User: The target is a DUF1292 domain-containing protein from Veillonella: MATDAILDFYDALDFEIIDFDGYDTLFVELLDDGTYATVSDDDGHMPDTLDTPIVFNVYDDTDSFQWSVSLNDSHQLQALLEEHTSTEDFLNALQMIRTENIENYQ

The starting nanobody is: EVQLVESGGGLVQPGRSLTLSCAASGFTSSINGAGWYRQAPGKQRELVAAIVGTETRYADSVKGRFTISRDNAKNSIYLQMNSLRPEDTALYYCAADIYDGGAKYYWGQGTQVTVSS

In silico complex, binder last:
Amino acid sequence: MATDAILDFYDALDFEIIDFDGYDTLFVELLDDGTYATVSDDDGHMPDTLDTPIVFNVYDDTDSFQWSVSLNDSHQLQALLEEHTSTEDFLNALQMIRTENIENYQ
Amino acid sequence: EVQLVESGGGLVQPGRSLTLSCAASGFTSSINGAGWYRQAPGKQRELVAAIVGTETRYADSVKGRFTISRDNAKNSIYLQMNSLRPEDTALYYCAADIYDGGAKYYWGQGTQVTVSS
């Protein structure tokens, strides 16, 4: 279950709460073409804490899944958003992490 | 239920080629990323090749000899292994990061490749 701390943290990052298949979901628009992202834990639910591993999931304007990347926690996402002021640079940083995750899976 | 099934392993002489296949099923979304790993007896499992989107990566020991590819229509991942050497002998595993409501890594059971005279 999401706590007020989780909701406040993500609200400060401009995420919204939407209803996605009957569940509250963290949502943000990424690009003007309708590309958006959601954030969840490994099971597709709201993260329980800010230290919970999370997944950043990217969809197109037809709600088709495009790609995802696992992050260590919500703090890593915040740091990436603060470090990369353009959406393009932010998404490129995520793609580098996505490639590194696959290469280092053991 | 998600399943990864490897095939194409066998016993071959040095210098020959094999193609490994990995068929993924039991999901409705897509493969986010995939790789081939291998483990020889008494050794740690190691990455052989990875494919993420259009990007490919290879272990140094296989560069120029092995090629990873995927067929999205068949949800299949392939490893073309050329110029096989005795040190390539191992159990080869397919692994995939598959999104289906959450992000999970899945492993196949493995297929044995033995390179011997």

Where do they meet?

Expert: All structures and binding effects here are computed predictions, not laboratory measurements. Numbering runs sequentially along each chain. The binder's CDR1 and CDR3 loops meet target strands carrying Val55, Tyr59 and Ser68, with CDR3 also reaching target Asp42 and Asp43. CDR2 and the framework meet the target helix spanning Arg98 to Glu103. The starting design is our first reference.

User: Would Ser29Leu with Tyr105Phe change binding?

Expert: No, predicted binding is essentially unchanged. Neither residue at 29 makes steady contact. Phenylalanine rests against target Ile102 and Tyr105 as tyrosine does, suggesting the hydroxyl is dispensable.

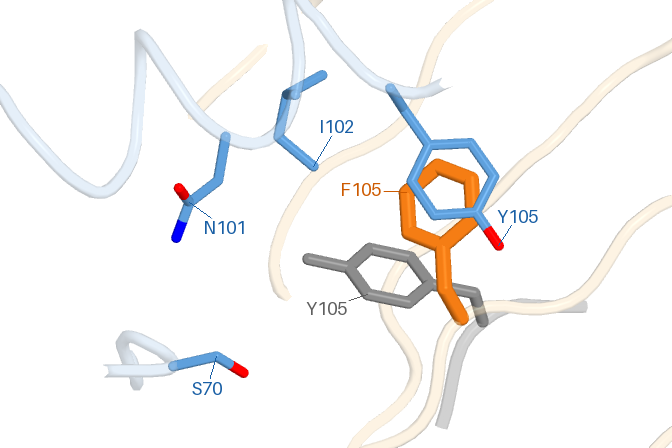
Tyr105Phe, old side chain gray and new orange, with target Ile102 and Tyr105 in blue. The close-ups each come from a single predicted structure, whose polar contacts are dashed; the text follows the consensus of the predictions, so the two can differ.

User: I'm considering ordering Tyr99Leu. Does it bind better or worse?

Expert: Worse; predicted binding drops. Binder Tyr99 lies against target Asn57 and Phe65 and hydrogen-bonds to Tyr59. Leucine lacks both ring and hydroxyl, which may explain why this variant cannot be placed reliably.

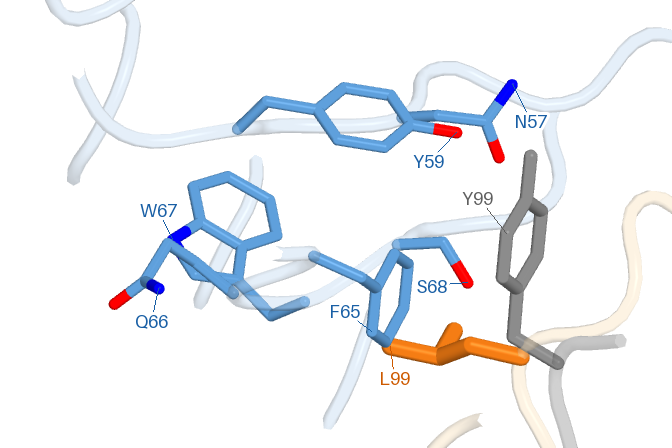
Tyr99Leu overlaid on the reference pose, near target Asn57, Tyr59 and Phe65.

User: Is Val52Gln with Ala103His an upgrade?

Expert: No, a large predicted downgrade, with uncertain placement. Binder Val52 touches target Arg98, Thr99 and Ile102, while binder Ala103 meets target Val55 and Asp42. Larger polar groups may suit these spots poorly, but either replacement could be responsible.

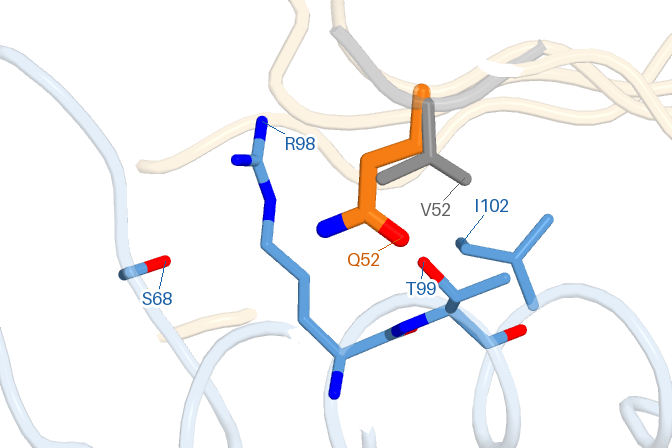
Val52Gln overlaid on the reference pose, near target Arg98, Thr99 and Ile102.

User: Does Asn32Thr give better affinity?

Expert: No, poorer predicted affinity, and the pose is unresolved. Binder Asn32 hydrogen-bonds to target Arg98 and to both the backbone and side chain of Ser68. Shorter, branched threonine probably cannot reproduce that network.

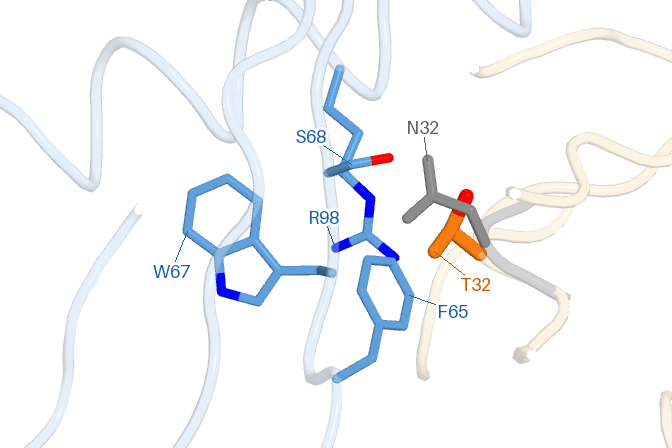
Asn32Thr overlaid on the reference pose, near target Ser68 and Arg98.

User: Would Tyr105Leu bind any differently?

Expert: No, about the same in the predictions. Leucine keeps contact with target Tyr105 but loses Ile102, so an aromatic ring seems optional here.

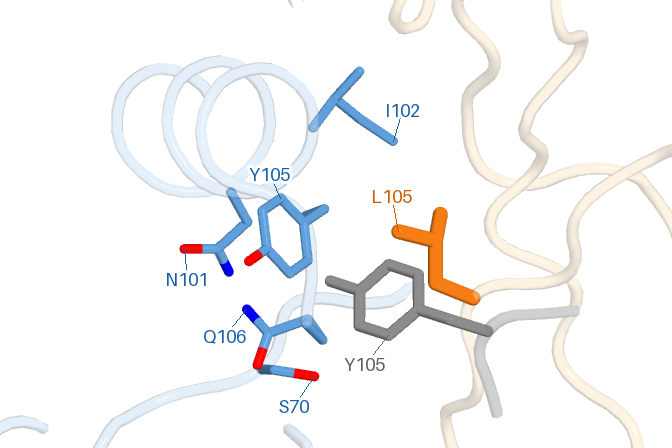
Tyr105Leu beside target Ile102 and Tyr105.

User: Is Gly101Asp with Tyr105Phe better or worse?

Expert: Neither; expected binding is similar. Binder Gly101 grazes target Asp43 and Gly44, whereas aspartate finds no steady partner. Phenylalanine adds contacts with target Arg98 and Thr99, while binder Val52 loses Thr99.

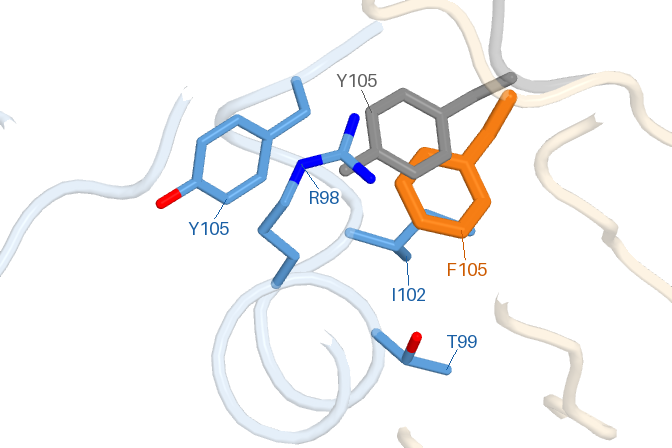
Tyr105Phe near target Arg98, Thr99, Ile102 and Tyr105, with the reference overlaid on the new pose.

User: Is Asn32Asp with Tyr105Phe an upgrade?

Expert: No, a steep predicted downgrade, without a dependable pose. Since Tyr105Phe is tolerated in other variants, suspicion falls on aspartate, which lacks the amide donor asparagine can offer target Ser68.

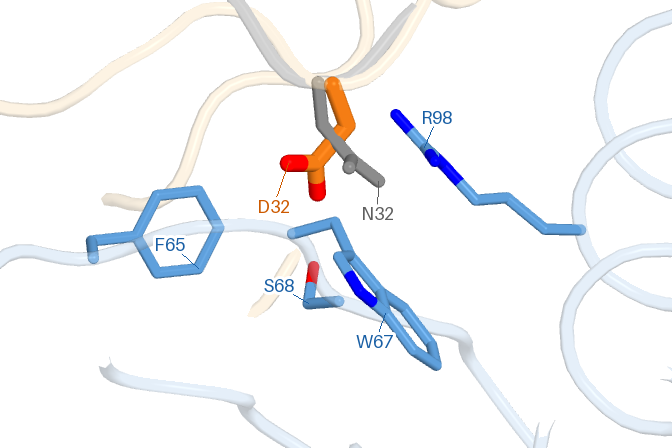
Asn32Asp overlaid on the reference pose, near target Ser68 and Arg98.

User: Does Ser29Met with Gly33Ala improve affinity?

Expert: Yes, predicted affinity improves, and this becomes the reference. Methionine reaches target Phe65, where serine has no steady contact; its flexible, nonpolar chain suits an aromatic neighbor. Position 33 only brushes target Ile102 either way. Binder Ala50 gains contact with target Ile102 and binder Lys104 with target Asp42, while binder Val52 loses target Thr99. Neither replacement can take sole credit.

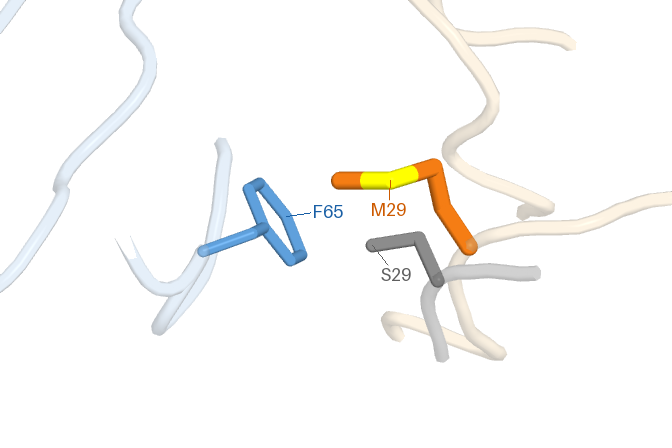
Ser29Met beside target Phe65.

User: Would Val52Tyr change binding?

Expert: Yes, it is predicted to bind far more weakly, with no reliable placement. Valine sits against target Arg98, and a bulky ring may not fit beside that helix.

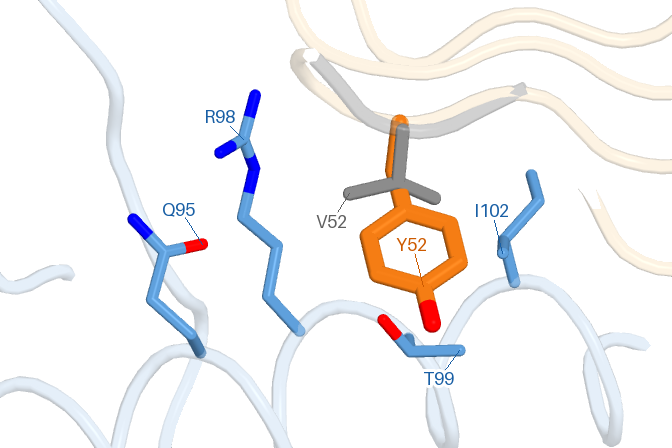
Val52Tyr overlaid on the reference pose, near target Arg98, Thr99 and Ile102.

User: Does Lys104His with Tyr105Phe bind better or worse?

Expert: Better; predicted binding improves, and both join the reference. Histidine trades lysine's salt bridge with target Asp43 for a hydrogen bond. Phenylalanine retains target Ile102 and Tyr105, and binder Ser30 gains target Phe65. Compact histidine may suit the acidic loop, though it is not tested alone.

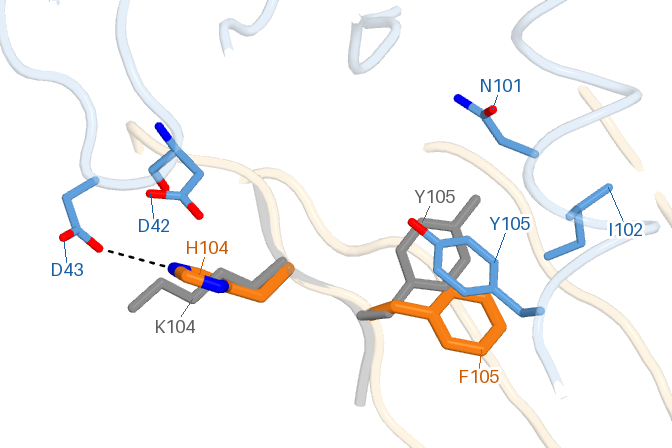
Lys104His and Tyr105Phe with target Asp42, Asp43, Ile102 and Tyr105.

User: Is Met29Tyr an upgrade?

Expert: No, a predicted downgrade. Tyrosine loses methionine's contact with target Phe65, perhaps because its rigid ring cannot adopt the same reach.

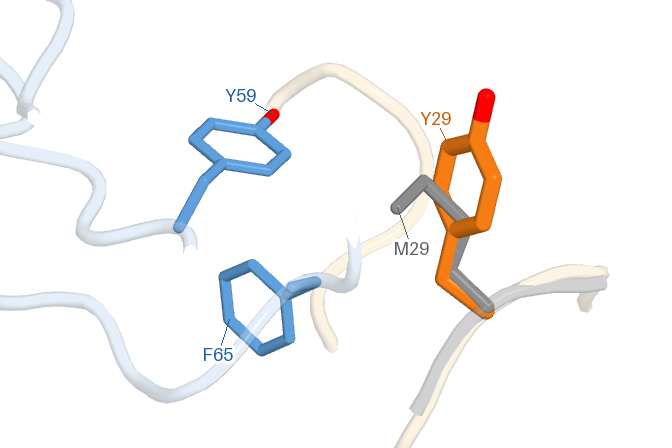
Met29Tyr near target Tyr59 and Phe65.

User: Does Ala103Leu give better affinity?

Expert: Yes, better computed affinity, making this the reference. Leucine keeps the backbone hydrogen bond to target Asp42 and the Val55 contact, and extends to Ser68 and Val69. Covering more of these strands apparently outweighs binder Ser30 losing its hold on target Phe65.

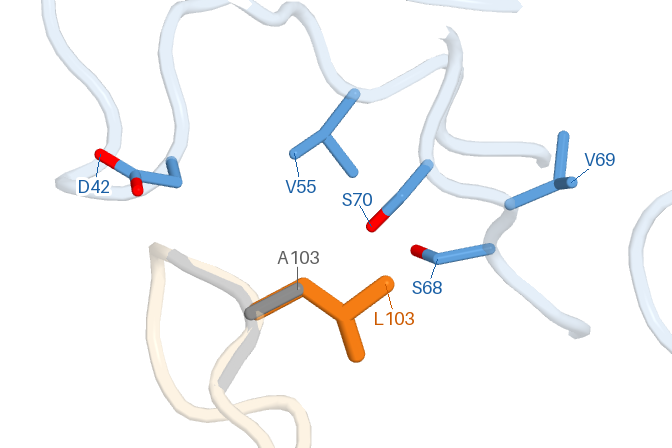
Ala103Leu with target Asp42, Val55, Ser68 and Val69.

User: Would Asp97Met with Tyr99Phe bind differently?

Expert: Yes, far more weakly by prediction, and the pose is uncertain. Phenylalanine cannot make tyrosine's hydrogen bond to target Tyr59. Binder Asp97 only skims target Tyr105 but might support the shape of CDR3, so the cause remains ambiguous.

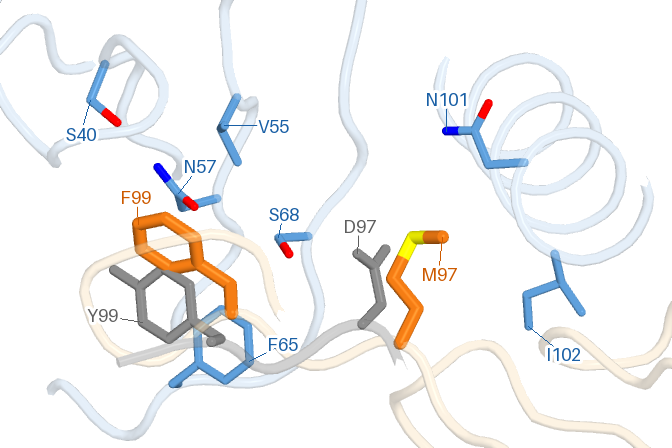
Asp97Met and Tyr99Phe with target Asn57, Phe65 and Ile102.

User: If I order Ser30Pro, should I expect better or worse binding?

Expert: Much worse; predicted binding drops sharply. Proline settles against target Phe65, which serine only grazes, while binder His104 loses packing against target Asp42. These contacts hardly explain so large a drop; proline may strain CDR1.

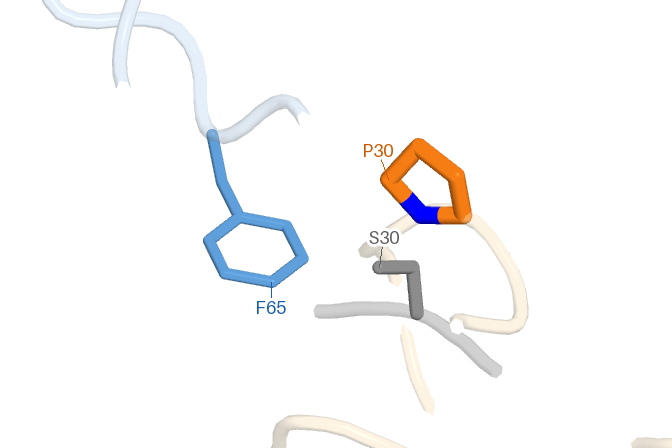
Ser30Pro beside target Phe65.

User: Is Tyr99Thr with Phe105Met an upgrade?

Expert: No, a large computed downgrade, with no trustworthy pose. Threonine is probably too short to replace tyrosine against target Asn57, Tyr59 and Phe65. Changing the side chain facing target Ile102 and Tyr105 may also contribute.

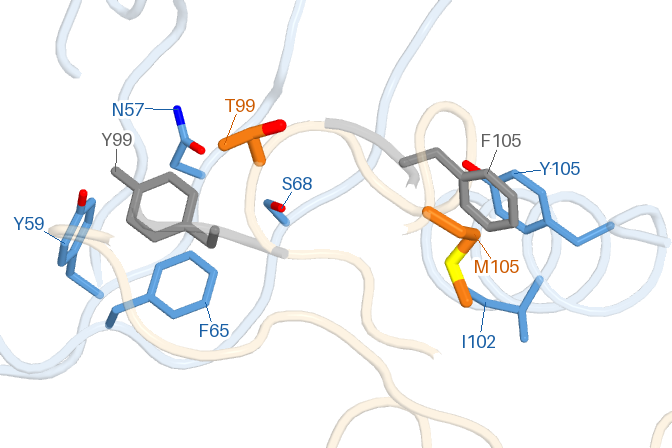
Tyr99Thr and Phe105Met with target Tyr59, Phe65, Ile102 and Tyr105.

User: Does Gly53Lys improve affinity?

Expert: No, predicted affinity is far poorer. Glycine lightly touches target Arg98; lysine brushes Arg98 and Gln95, and binder Tyr37 gains target Tyr105. The contacts leave the loss unexplained, though charge repulsion or a backbone that needs glycine is plausible.

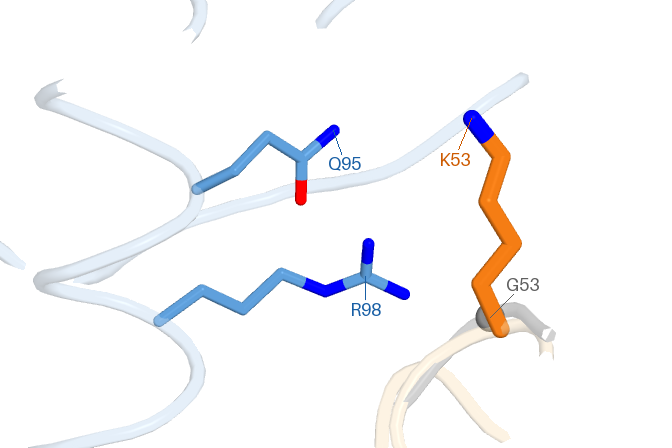
Gly53Lys near target Gln95 and Arg98.

User: Would Arg57Leu with Gly101Thr change binding?

Expert: Yes, modelled binding is much weaker, and placement is doubtful. Binder Arg57 lies against target Thr99 and forms a salt bridge with Glu103, which leucine cannot make. Threonine might also crowd target Asp43 and Gly44; the effects are not separated.

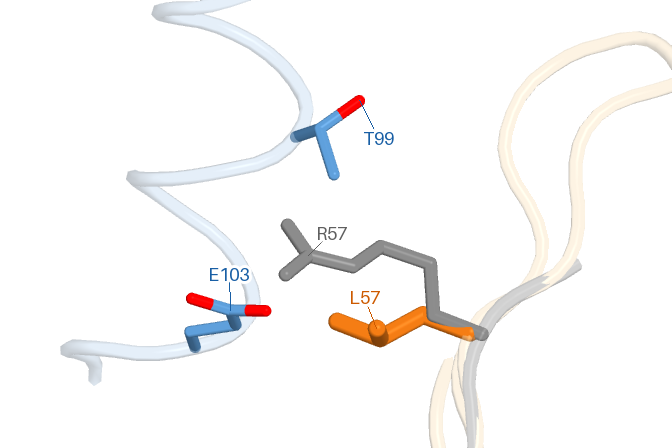
Arg57Leu overlaid on the reference pose, near target Thr99 and Glu103.

User: Is Ala34Trp with Leu103Tyr better or worse?

Expert: Far worse in the predictions, with no settled pose. Binder Ala34 grazes target Ile102, and binder Leu103 already fits against target Val55, Ser68 and Val69. Either large ring could overfill its space.

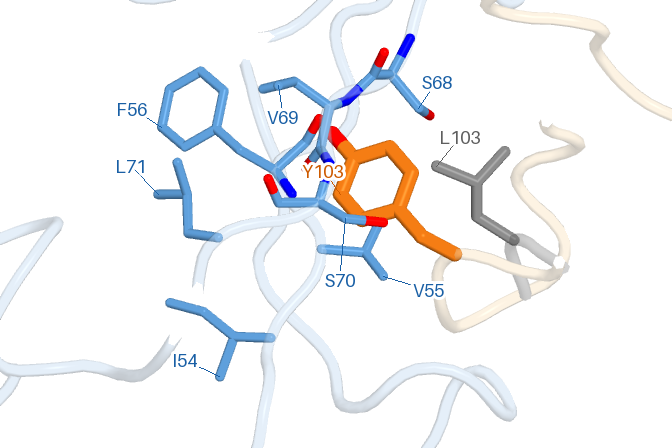
Leu103Tyr overlaid on the reference pose, near target Val55, Ser68 and Val69.

User: Is Tyr99Trp an upgrade?

Expert: No, a predicted downgrade. Tryptophan retains target Asn57 and Phe65 and adds Val55, but loses the hydrogen bond to Tyr59. Every replacement tried here lacks tyrosine's ring-mounted hydroxyl, suggesting that group matters.

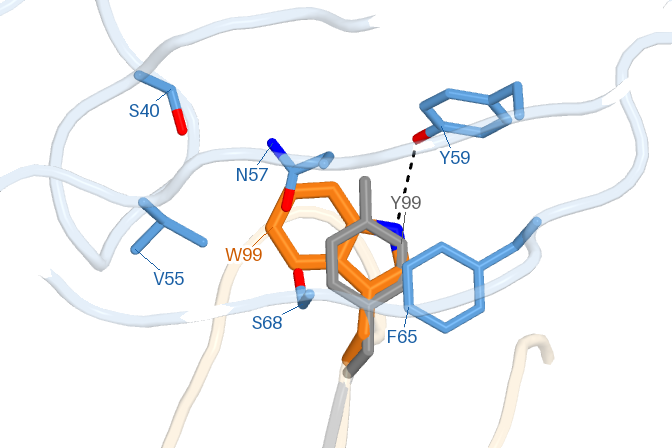
Tyr99Trp with target Val55, Asn57, Tyr59 and Phe65.

User: Which design ranks highest overall?

Expert: The one carrying Ser29Met, Gly33Ala, Ala103Leu, Lys104His and Tyr105Phe. It is predicted to bind far better than the start, with a confidently modelled interface.

Its sequence is: EVQLVESGGGLVQPGRSLTLSCAASGFTMSINAAGWYRQAPGKQRELVAAIVGTETRYADSVKGRFTISRDNAKNSIYLQMNSLRPEDTALYYCAADIYDGGLHFYWGQGTQVTVSS

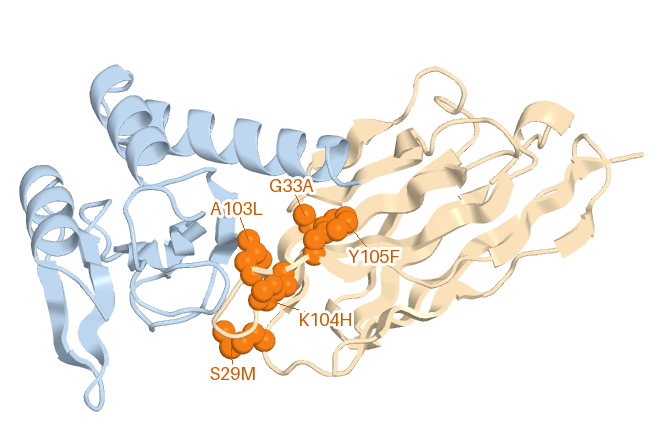
The final complex, target pale blue and binder pale orange, with changed side chains as orange spheres.

User: What does this target want from a binder?

Expert: The predictions favor keeping specific polar partners: the binder's Asn32 amide for target Ser68 and Arg98, its Tyr99 for target Tyr59, and probably its Arg57 for target Glu103. Binder His104 suits the target's Asp42 and Asp43, while framework Tyr37 hydrogen-bonds to the backbone of target Ile102.

Around these, they favor moderately sized nonpolar side chains: methionine at 29 for target Phe65, leucine at 103 for target Val55 and Val69, and valine at 52 against the helix. Binder position 105 is more permissive, accepting tyrosine, phenylalanine or leucine.

They disfavor replacing binder Asn32 or Tyr99, tyrosine at 29 or 52, proline at 30 and lysine at 53. Large rings at 34 and 103 also look risky, although that evidence comes only from paired replacements.